Scientist: The target is the WbuC cupin domain-containing protein, a cupin fold metalloprotein from Lentisphaerota.

Target sequence: MKIIDHEKLEELGALAVQAPRKRTHCNLHESLDAPIQRLCVTGEKETVFPPHRHRDKWELSVILKGRASVYIYHEDGSVKESFEMIPGGEALSAIEIPEGIWHNYVFRESGTTLLEVKKGPFTPIAPEDTAPFAGVKPA

Starting nanobody, numbered sequentially: EVQLVESGGGLVQAGGSLRLFCAASGFTLSDDNTAWLRQAPGKRREWVALIVPDGSTAYADSVKDRFTISRDNAKNTVSLQMNSLKPEDTAIYFCARYDGSIYQLWGQGTQVTVSS

Here is the predicted structure of the unmutated complex.
Amino acid sequence: MKIIDHEKLEELGALAVQAPRKRTHCNLHESLDAPIQRLCVTGEKETVFPPHRHRDKWELSVILKGRASVYIYHEDGSVKESFEMIPGGEALSAIEIPEGIWHNYVFRESGTTLLEVKKGPFTPIAPEDTAPFAGVKPA
Amino acid sequence: EVQLVESGGGLVQAGGSLRLFCAASGFTLSDDNTAWLRQAPGKRREWVALIVPDGSTAYADSVKDRFTISRDNAKNTVSLQMNSLKPEDTAIYFCARYDGSIYQLWGQGTQVTVSS
């Protein structure tokens, strides 16, 4: 049994602040071979999430703590649409991003945590599927 | 200053074996993912193997059961054992630091040529 309670979220926040990239992960999936990947990603406002796509994987993101923006991009790097994510609030609590869609997240509060669910098994993103236009990151 | 340096490439006959090495300086390899990728002539760069901080590994289908990635934390190196090599394994092999979203740092590459 794996539990993500308030104490765990505070722990992840403290780890993220101390990390060189201001980001930490907590894996809920058993291994890289798991048929469904489940993990928490915790970060800071300065944490960098470059735009990327998963060619053959949907991605469900659920915000557990804090506040985030999600950006959807055209192939040329321009912003197609954006959404705000806040737990249990007036903004989105969750978003499922279809396969092949360029996207990223911007954390708007310290200790923001997303629960991500993705099709498994784990495969690293191909270099061409991490956007060379990372400098197009909205504020 | 951070850097990755590949070595161990060369010419080998089909069916042979070769071991590549990737040495890191300026950072600790076990703090992040390390990937091996390859680029064949006229092809896009593709990943072949990955090792994550806890020691778990993943392989591309084309090399599964033939290639083995391993990490030596004491030497701060990652290696790729390549067995049963085929002409289609001919490529420049790169090691890279991979954070789950982006390849942050690349080595210069080492050439592997598999003759028929």
């Amino acid at each position: 049994m794996k539990i993500i309670d308030h104490e765990k979220l505070e722990e992840l926040g403290a780890l993220a602040v101390q990390a060189p990239r201001k980001r930490t992960h907590c894996n809920l999936h058993e291994s890289l071979d798991a048929p469904i990947q489940r993990l928490c990603v915790t970060g800071e406002k300065e944490t960098v999430f470059p735009p990327h796509r998963h060619r053959d994987k949907w991605e469900l993101s659920v915000i557990l703590k804090g506040r985030a923006s999600v950006y959807i991009y055209h192939e040329d790097g321009s912003v197609k649409e954006s959404f705000e994510m806040i737990p249990g609030g007036e903004a989105l609590s969750a978003i499922e991003i279809p396969e092949g869609i360029w996207h990223n997240y911007v954390f708007r509060e310290s200790g923001t945590t997303l629960l991500e669910v993705k099709k498994g098994p784990f495969t690293p993103i191909a270099p061409e599927d991490t956007a060379p236009f990372a400098g197009v990151k909205p504020a | 200053e951070v850097q990755l340096v590949e070595s161990g490439g060369g010419l080998v006959q089909a069916g042979g074996s070769l071991r590549l090495f990737c040495a890191a300086s300026g950072f600790t390899l076990s703090d992040d993912n390390t990937a091996w990728l390859r680029q064949a002539p006229g092809k896009r760069r593709e990943w072949v193997a990955l090792i994550v901080p806890d020691g778990s590994t993943a392989y591309a289908d084309s090399v599964k059961d033939r290639f083995t990635i391993s990490r030596d934390n004491a030497k701060n190196t990652v290696s790729l054992q390549m067995n049963s090599l085929k002409p289609e394994d001919t490529a420049i092999y790169f090691c890279a630091r991979y954070d789950g979203s982006i390849y942050q740092l690349w080595g210069q590459g080492t050439q592997v040529t598999v003759s028929s």

Colleague: Structures and outcomes here all come from computed predictions, not from measurements of affinity.

Scientist: What does I102->L do in the binder's CDR3?

Colleague: Predicted binding is about the same, so the parent stays. Both side chains rest against the target's P50 and T130, and this patch seems to accept either shape.

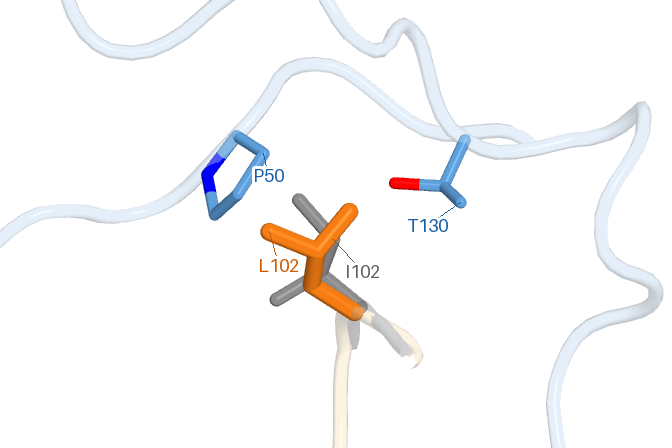
I102->L beside P50 and T130, with the old side chain gray, the new one orange and target residues blue. In every panel, a dashed line is a polar contact in that particular model; the text follows the consensus of the predictions, so the two can differ.

Scientist: And T57->E, in CDR2?

Colleague: The model sees no real change, and the edit is dropped. Threonine and glutamate alike only graze the target's L32, so the new charge has little to act on.

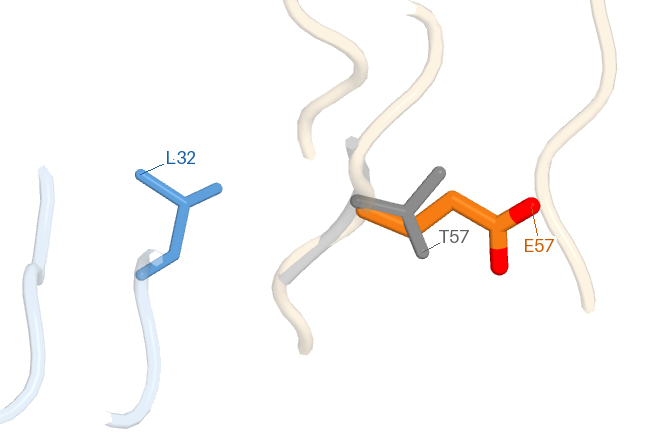
T57->E near the target's L32.

Scientist: What about Y98->V, in CDR3?

Colleague: That is a predicted loss. The tyrosine lies against the target's P124 and hydrogen-bonds to the backbone of I125. Valine is shorter and has no hydroxyl, and with it the model cannot place the binder confidently.

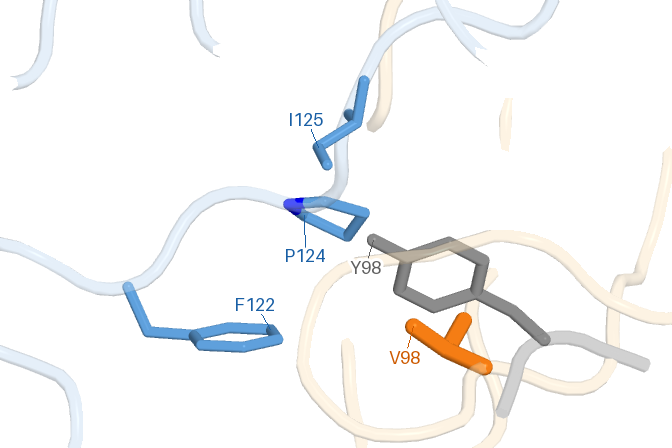
Y98->V with the target's F122, P124 and I125.

Scientist: And Y98->A?

Colleague: It is predicted to impair binding too, again without a reliable pose. A methyl group presumably cannot replace a ring lying against proline. The parent keeps Y98.

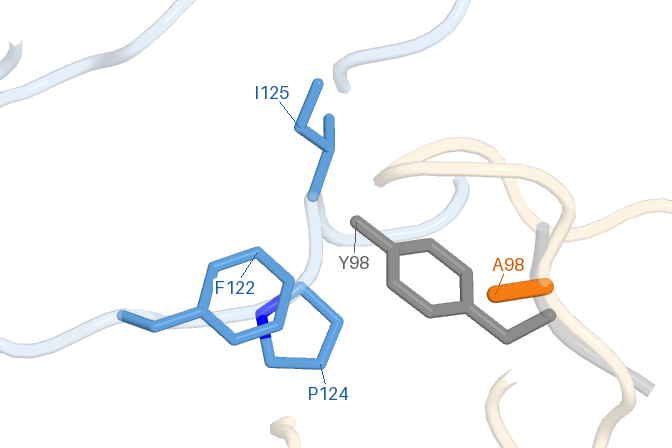
Y98->A with the target's F122, P124 and I125.

Scientist: How does Y103->S fare, further along CDR3?

Colleague: It gives a predicted gain and becomes the parent. The tyrosine packs against the target's I125 and P127 and hydrogen-bonds to the I125 backbone, whereas serine only brushes those residues and T130. The binder shifts, though: its R45 forms a salt bridge with the target's E128, its R44 meets R55, and its L50 reaches P124, while S101 and I102 each give up a contact. Any benefit probably comes from this new seating, since serine itself touches so little.

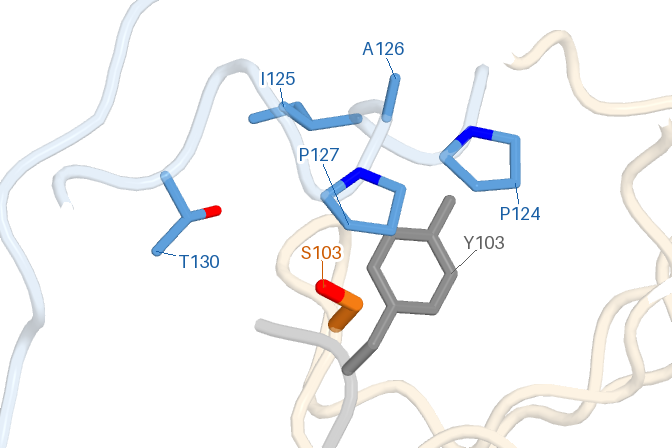
Y103->S with the target's P124, I125, A126, P127 and T130.

Scientist: With S103 in place, what does S101->I do?

Colleague: It brings a large predicted loss and is discarded. In this pose the serine nestles against the target's F122 and I125, sharing a backbone-to-backbone hydrogen bond with I125. A bulkier, branched residue may not fit that arrangement, though no dependable pose emerges to show it.

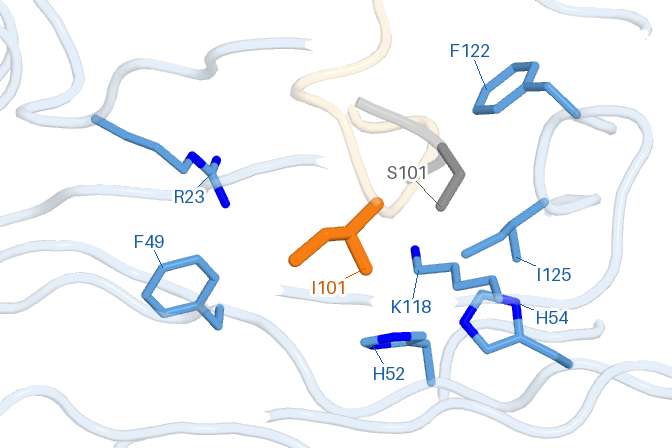
S101->I amid the target's R23, F49, H52, H54, K118, F122 and I125.

Scientist: And next door, G100->T?

Colleague: The binder is less likely to bind, by the model, so glycine stays. It scarcely meets the target's F122, while threonine packs against H25. The added contact doesn't explain the result; perhaps the loop needs glycine's flexibility.

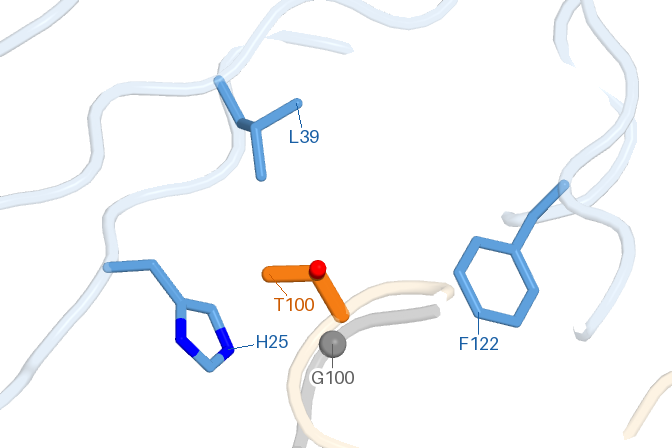
G100->T with the target's H25, L39 and F122.

Scientist: Back in CDR2, what about S56->E?

Colleague: This edit is predicted to improve binding and is carried forward. In the parent, serine hardly reaches the target's L32. The longer glutamate lies along S31 and L32 and hydrogen-bonds to the L32 backbone. No salt bridge appears, so reach and hydrogen bonding are the likely advantages.

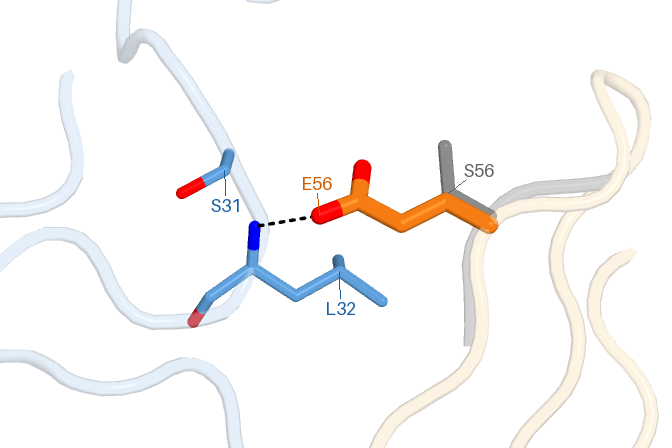
S56->E with the target's S31 and L32.

Scientist: The next step combines S101->I + S103->Y + Q104->E in CDR3. What happens?

Colleague: Together they give a predicted gain, and all three enter the parent. The pose shifts again. The binder's residue 101 leaves the target's F122 and I125 for F49, P50 and H52, a ring-rich patch suited to isoleucine. The restored Y103 regains its packing on I125 and P127 and its hydrogen bond to the I125 backbone. E104 forms a salt bridge with the target's R21, which glutamine only skimmed, while the binder's R45 loses its bridge to E128.

No single edit can take the credit. Still, isoleucine at 101 gave a large predicted loss on its own, so its effect seems to depend on its neighbours and the pose.

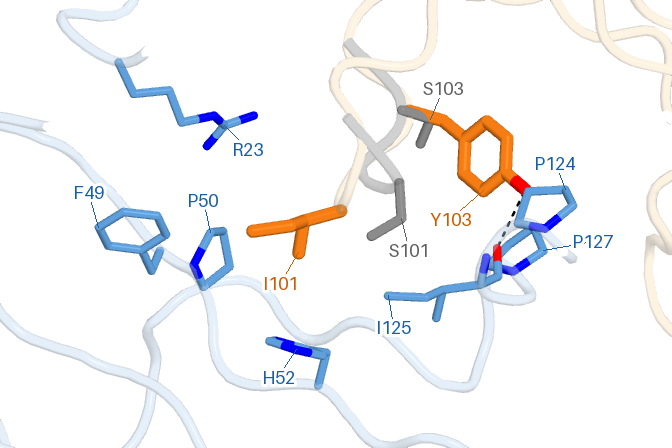
S101->I and S103->Y, with the old binder laid onto the new pose, beside the target's R23, F49, P50, H52, P124, I125 and P127.

Scientist: What does L50->I do in CDR2?

Colleague: By the model, it makes the binder more likely to bind, and it joins the parent. Both isomers sit against the target's F122 and P124, so the contacts don't explain the difference. Isoleucine may fit that nonpolar surface more snugly.

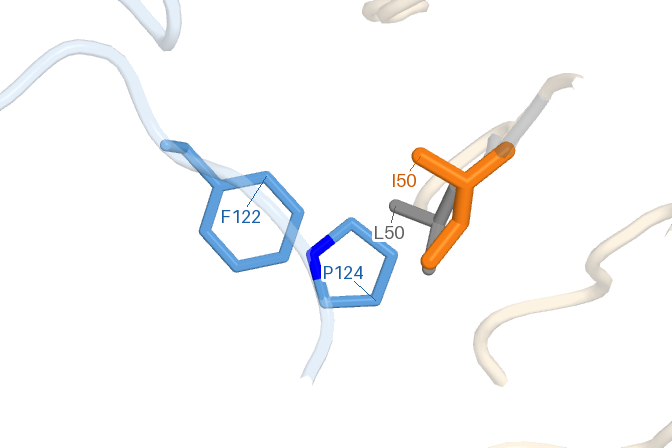
L50->I against the target's F122 and P124.

Scientist: And E56->F + Y98->R + G100->L, across CDR2 and CDR3?

Colleague: The combination is predicted to impair binding severely, and the parent stands. It removes the glutamate that bonds to the target's L32 backbone and the tyrosine that engages P124 and I125, and it adds bulk where glycine just brushes I125. With no trustworthy pose, the blame can't be divided.

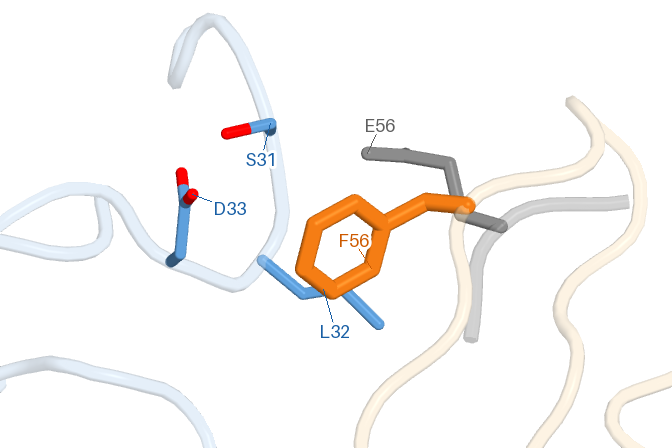
E56->F, one of this step's edits, with the target's S31, L32 and D33.

Scientist: What about I50->T?

Colleague: A large predicted loss follows, so isoleucine remains. Threonine still touches the target's F122 but lets go of P124. The binder's Y103 also loses its hold on I125, and new contacts elsewhere don't compensate. Threonine branches as isoleucine does but is smaller and polar, which suggests this site needs hydrophobic bulk.

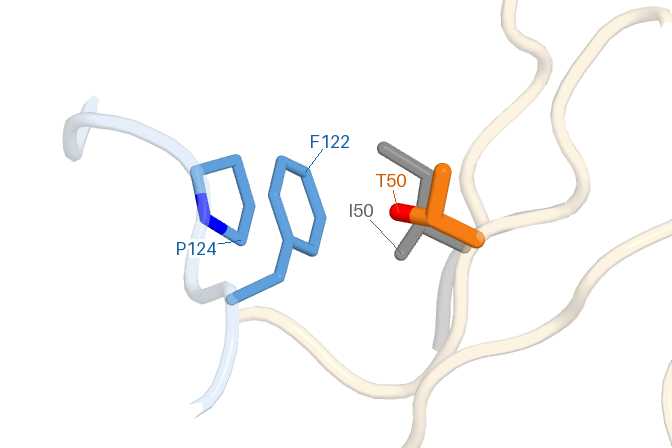
I50->T with the target's F122 and P124.

Scientist: How about Y103->W?

Colleague: Predicted binding is essentially unchanged, and the parent keeps tyrosine. Tryptophan preserves the hydrogen bond to the target's I125 backbone and the contact with P127, and packs against P124 in place of I125. Either ring, with its hydrogen-bond donor, appears to serve.

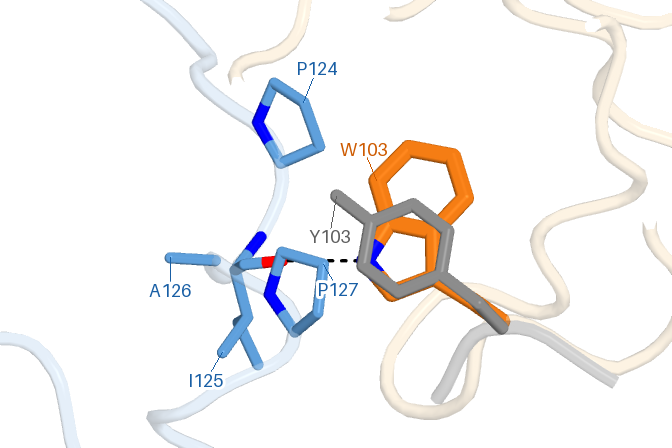
Y103->W with the target's P124, I125, A126 and P127.

Scientist: And Y103->I?

Colleague: The model predicts a large loss, and the edit is set aside. Isoleucine keeps only the contact with the target's P127, and its side chain cannot hydrogen-bond. The binder's Y98 loses its own bond to the I125 backbone as well. This pose seems to rely on an aromatic donor at 103; the predicted gain with serine came in a different parent and with a shifted pose.

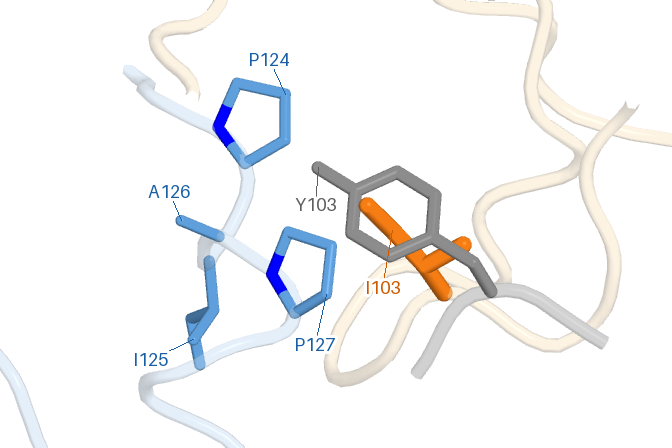
Y103->I with the target's P124, I125, A126 and P127.

Scientist: What does Y98->E do?

Colleague: It is a predicted loss, so tyrosine stays. Glutamate only grazes the target's P124 and I125, giving up both the packing and the backbone hydrogen bond. A flexible, charged side chain is probably a poor substitute for a ring on this nonpolar stretch.

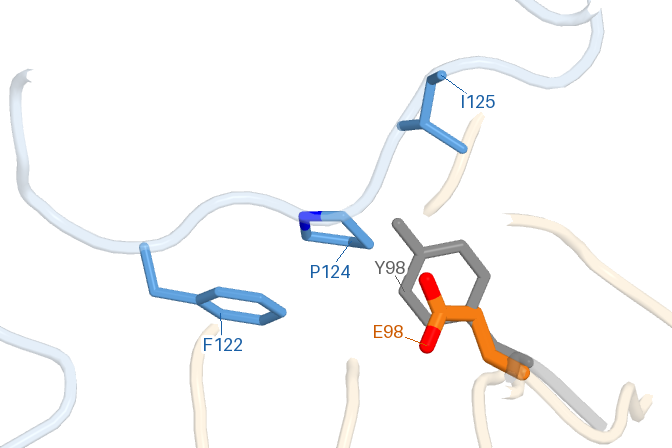
Y98->E with the target's F122, P124 and I125.

Scientist: And the binder edits D32->L + T57->F + Y98->V, one in each CDR?

Colleague: That design is far less likely to bind, by the model, and is not kept. Leucine gives up the aspartate's salt bridge with the target's R21, and valine loses the tyrosine's grip on P124 and I125. Neither makes a stable contact, while phenylalanine, like threonine, merely skims the target's L32. Y98->V alone was a predicted loss in an earlier parent, so it probably contributes, but the shares are unknown.

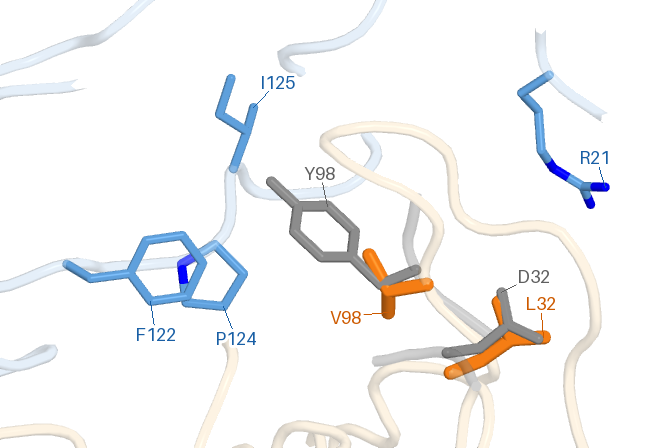
Y98->V and D32->L with the target's R21, F122, P124 and I125.

Scientist: What about Y98->R by itself?

Colleague: It is predicted to impair binding sharply, and the model finds no convincing pose. Arginine is long and can donate hydrogen bonds, but apparently cannot stand in for tyrosine at the target's P124 and I125. This edit alone could account for the predicted loss in the earlier combination containing it.

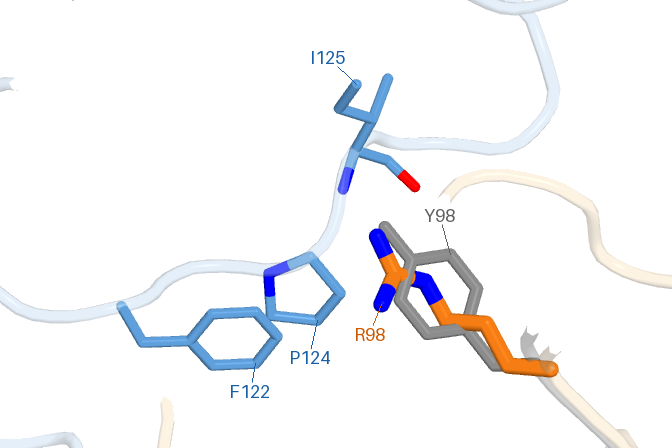
Y98->R with the target's F122, P124 and I125.

Scientist: Which design comes out best overall?

Colleague: The one carrying L50->I + S56->E + S101->I + Q104->E, with tyrosine back at 103. It shows a large predicted gain over the start, and its interface is modelled with confidence.

Final sequence: EVQLVESGGGLVQAGGSLRLFCAASGFTLSDDNTAWLRQAPGKRREWVAIIVPDGETAYADSVKDRFTISRDNAKNTVSLQMNSLKPEDTAIYFCARYDGIIYELWGQGTQVTVSS

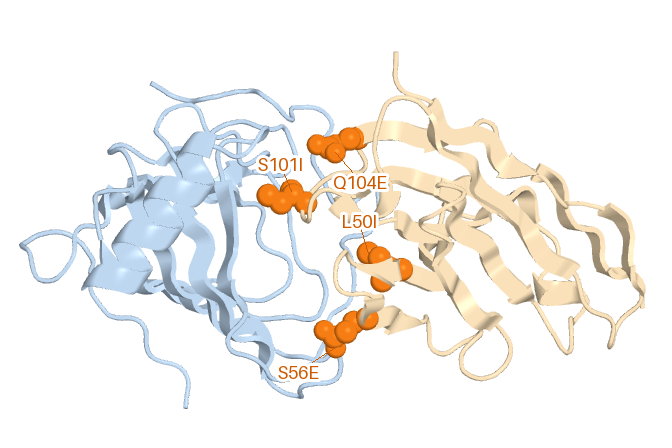
The whole final complex, with the target pale blue, the binder pale orange and the side chains that differ from the start as orange spheres.

Scientist: So what does this target want from a binder?

Colleague: The predictions favor hydrophobic and aromatic cover for the target's loop from F122 to P127, with hydrogen bonds to its I125 backbone. On the binder, that means tyrosine at 98, tyrosine or tryptophan at 103, and isoleucine at 50, supported by the framework's L37, W47 and W106. In the final pose, the binder's I101 and I102 cover the patch around the target's P50, and its E56 reaches the backbone of the target's L32. The binder's acidic D32, D99 and E104 pair with the target's R21 and R23, although no step tests those pairs alone.

The predictions argue against small or charged residues at binder position 98, threonine at 50 or 100, and isoleucine at 103 in this pose. Positions 101 and 103 are best judged together, since what suits one seems to depend on the other and on how the binder sits.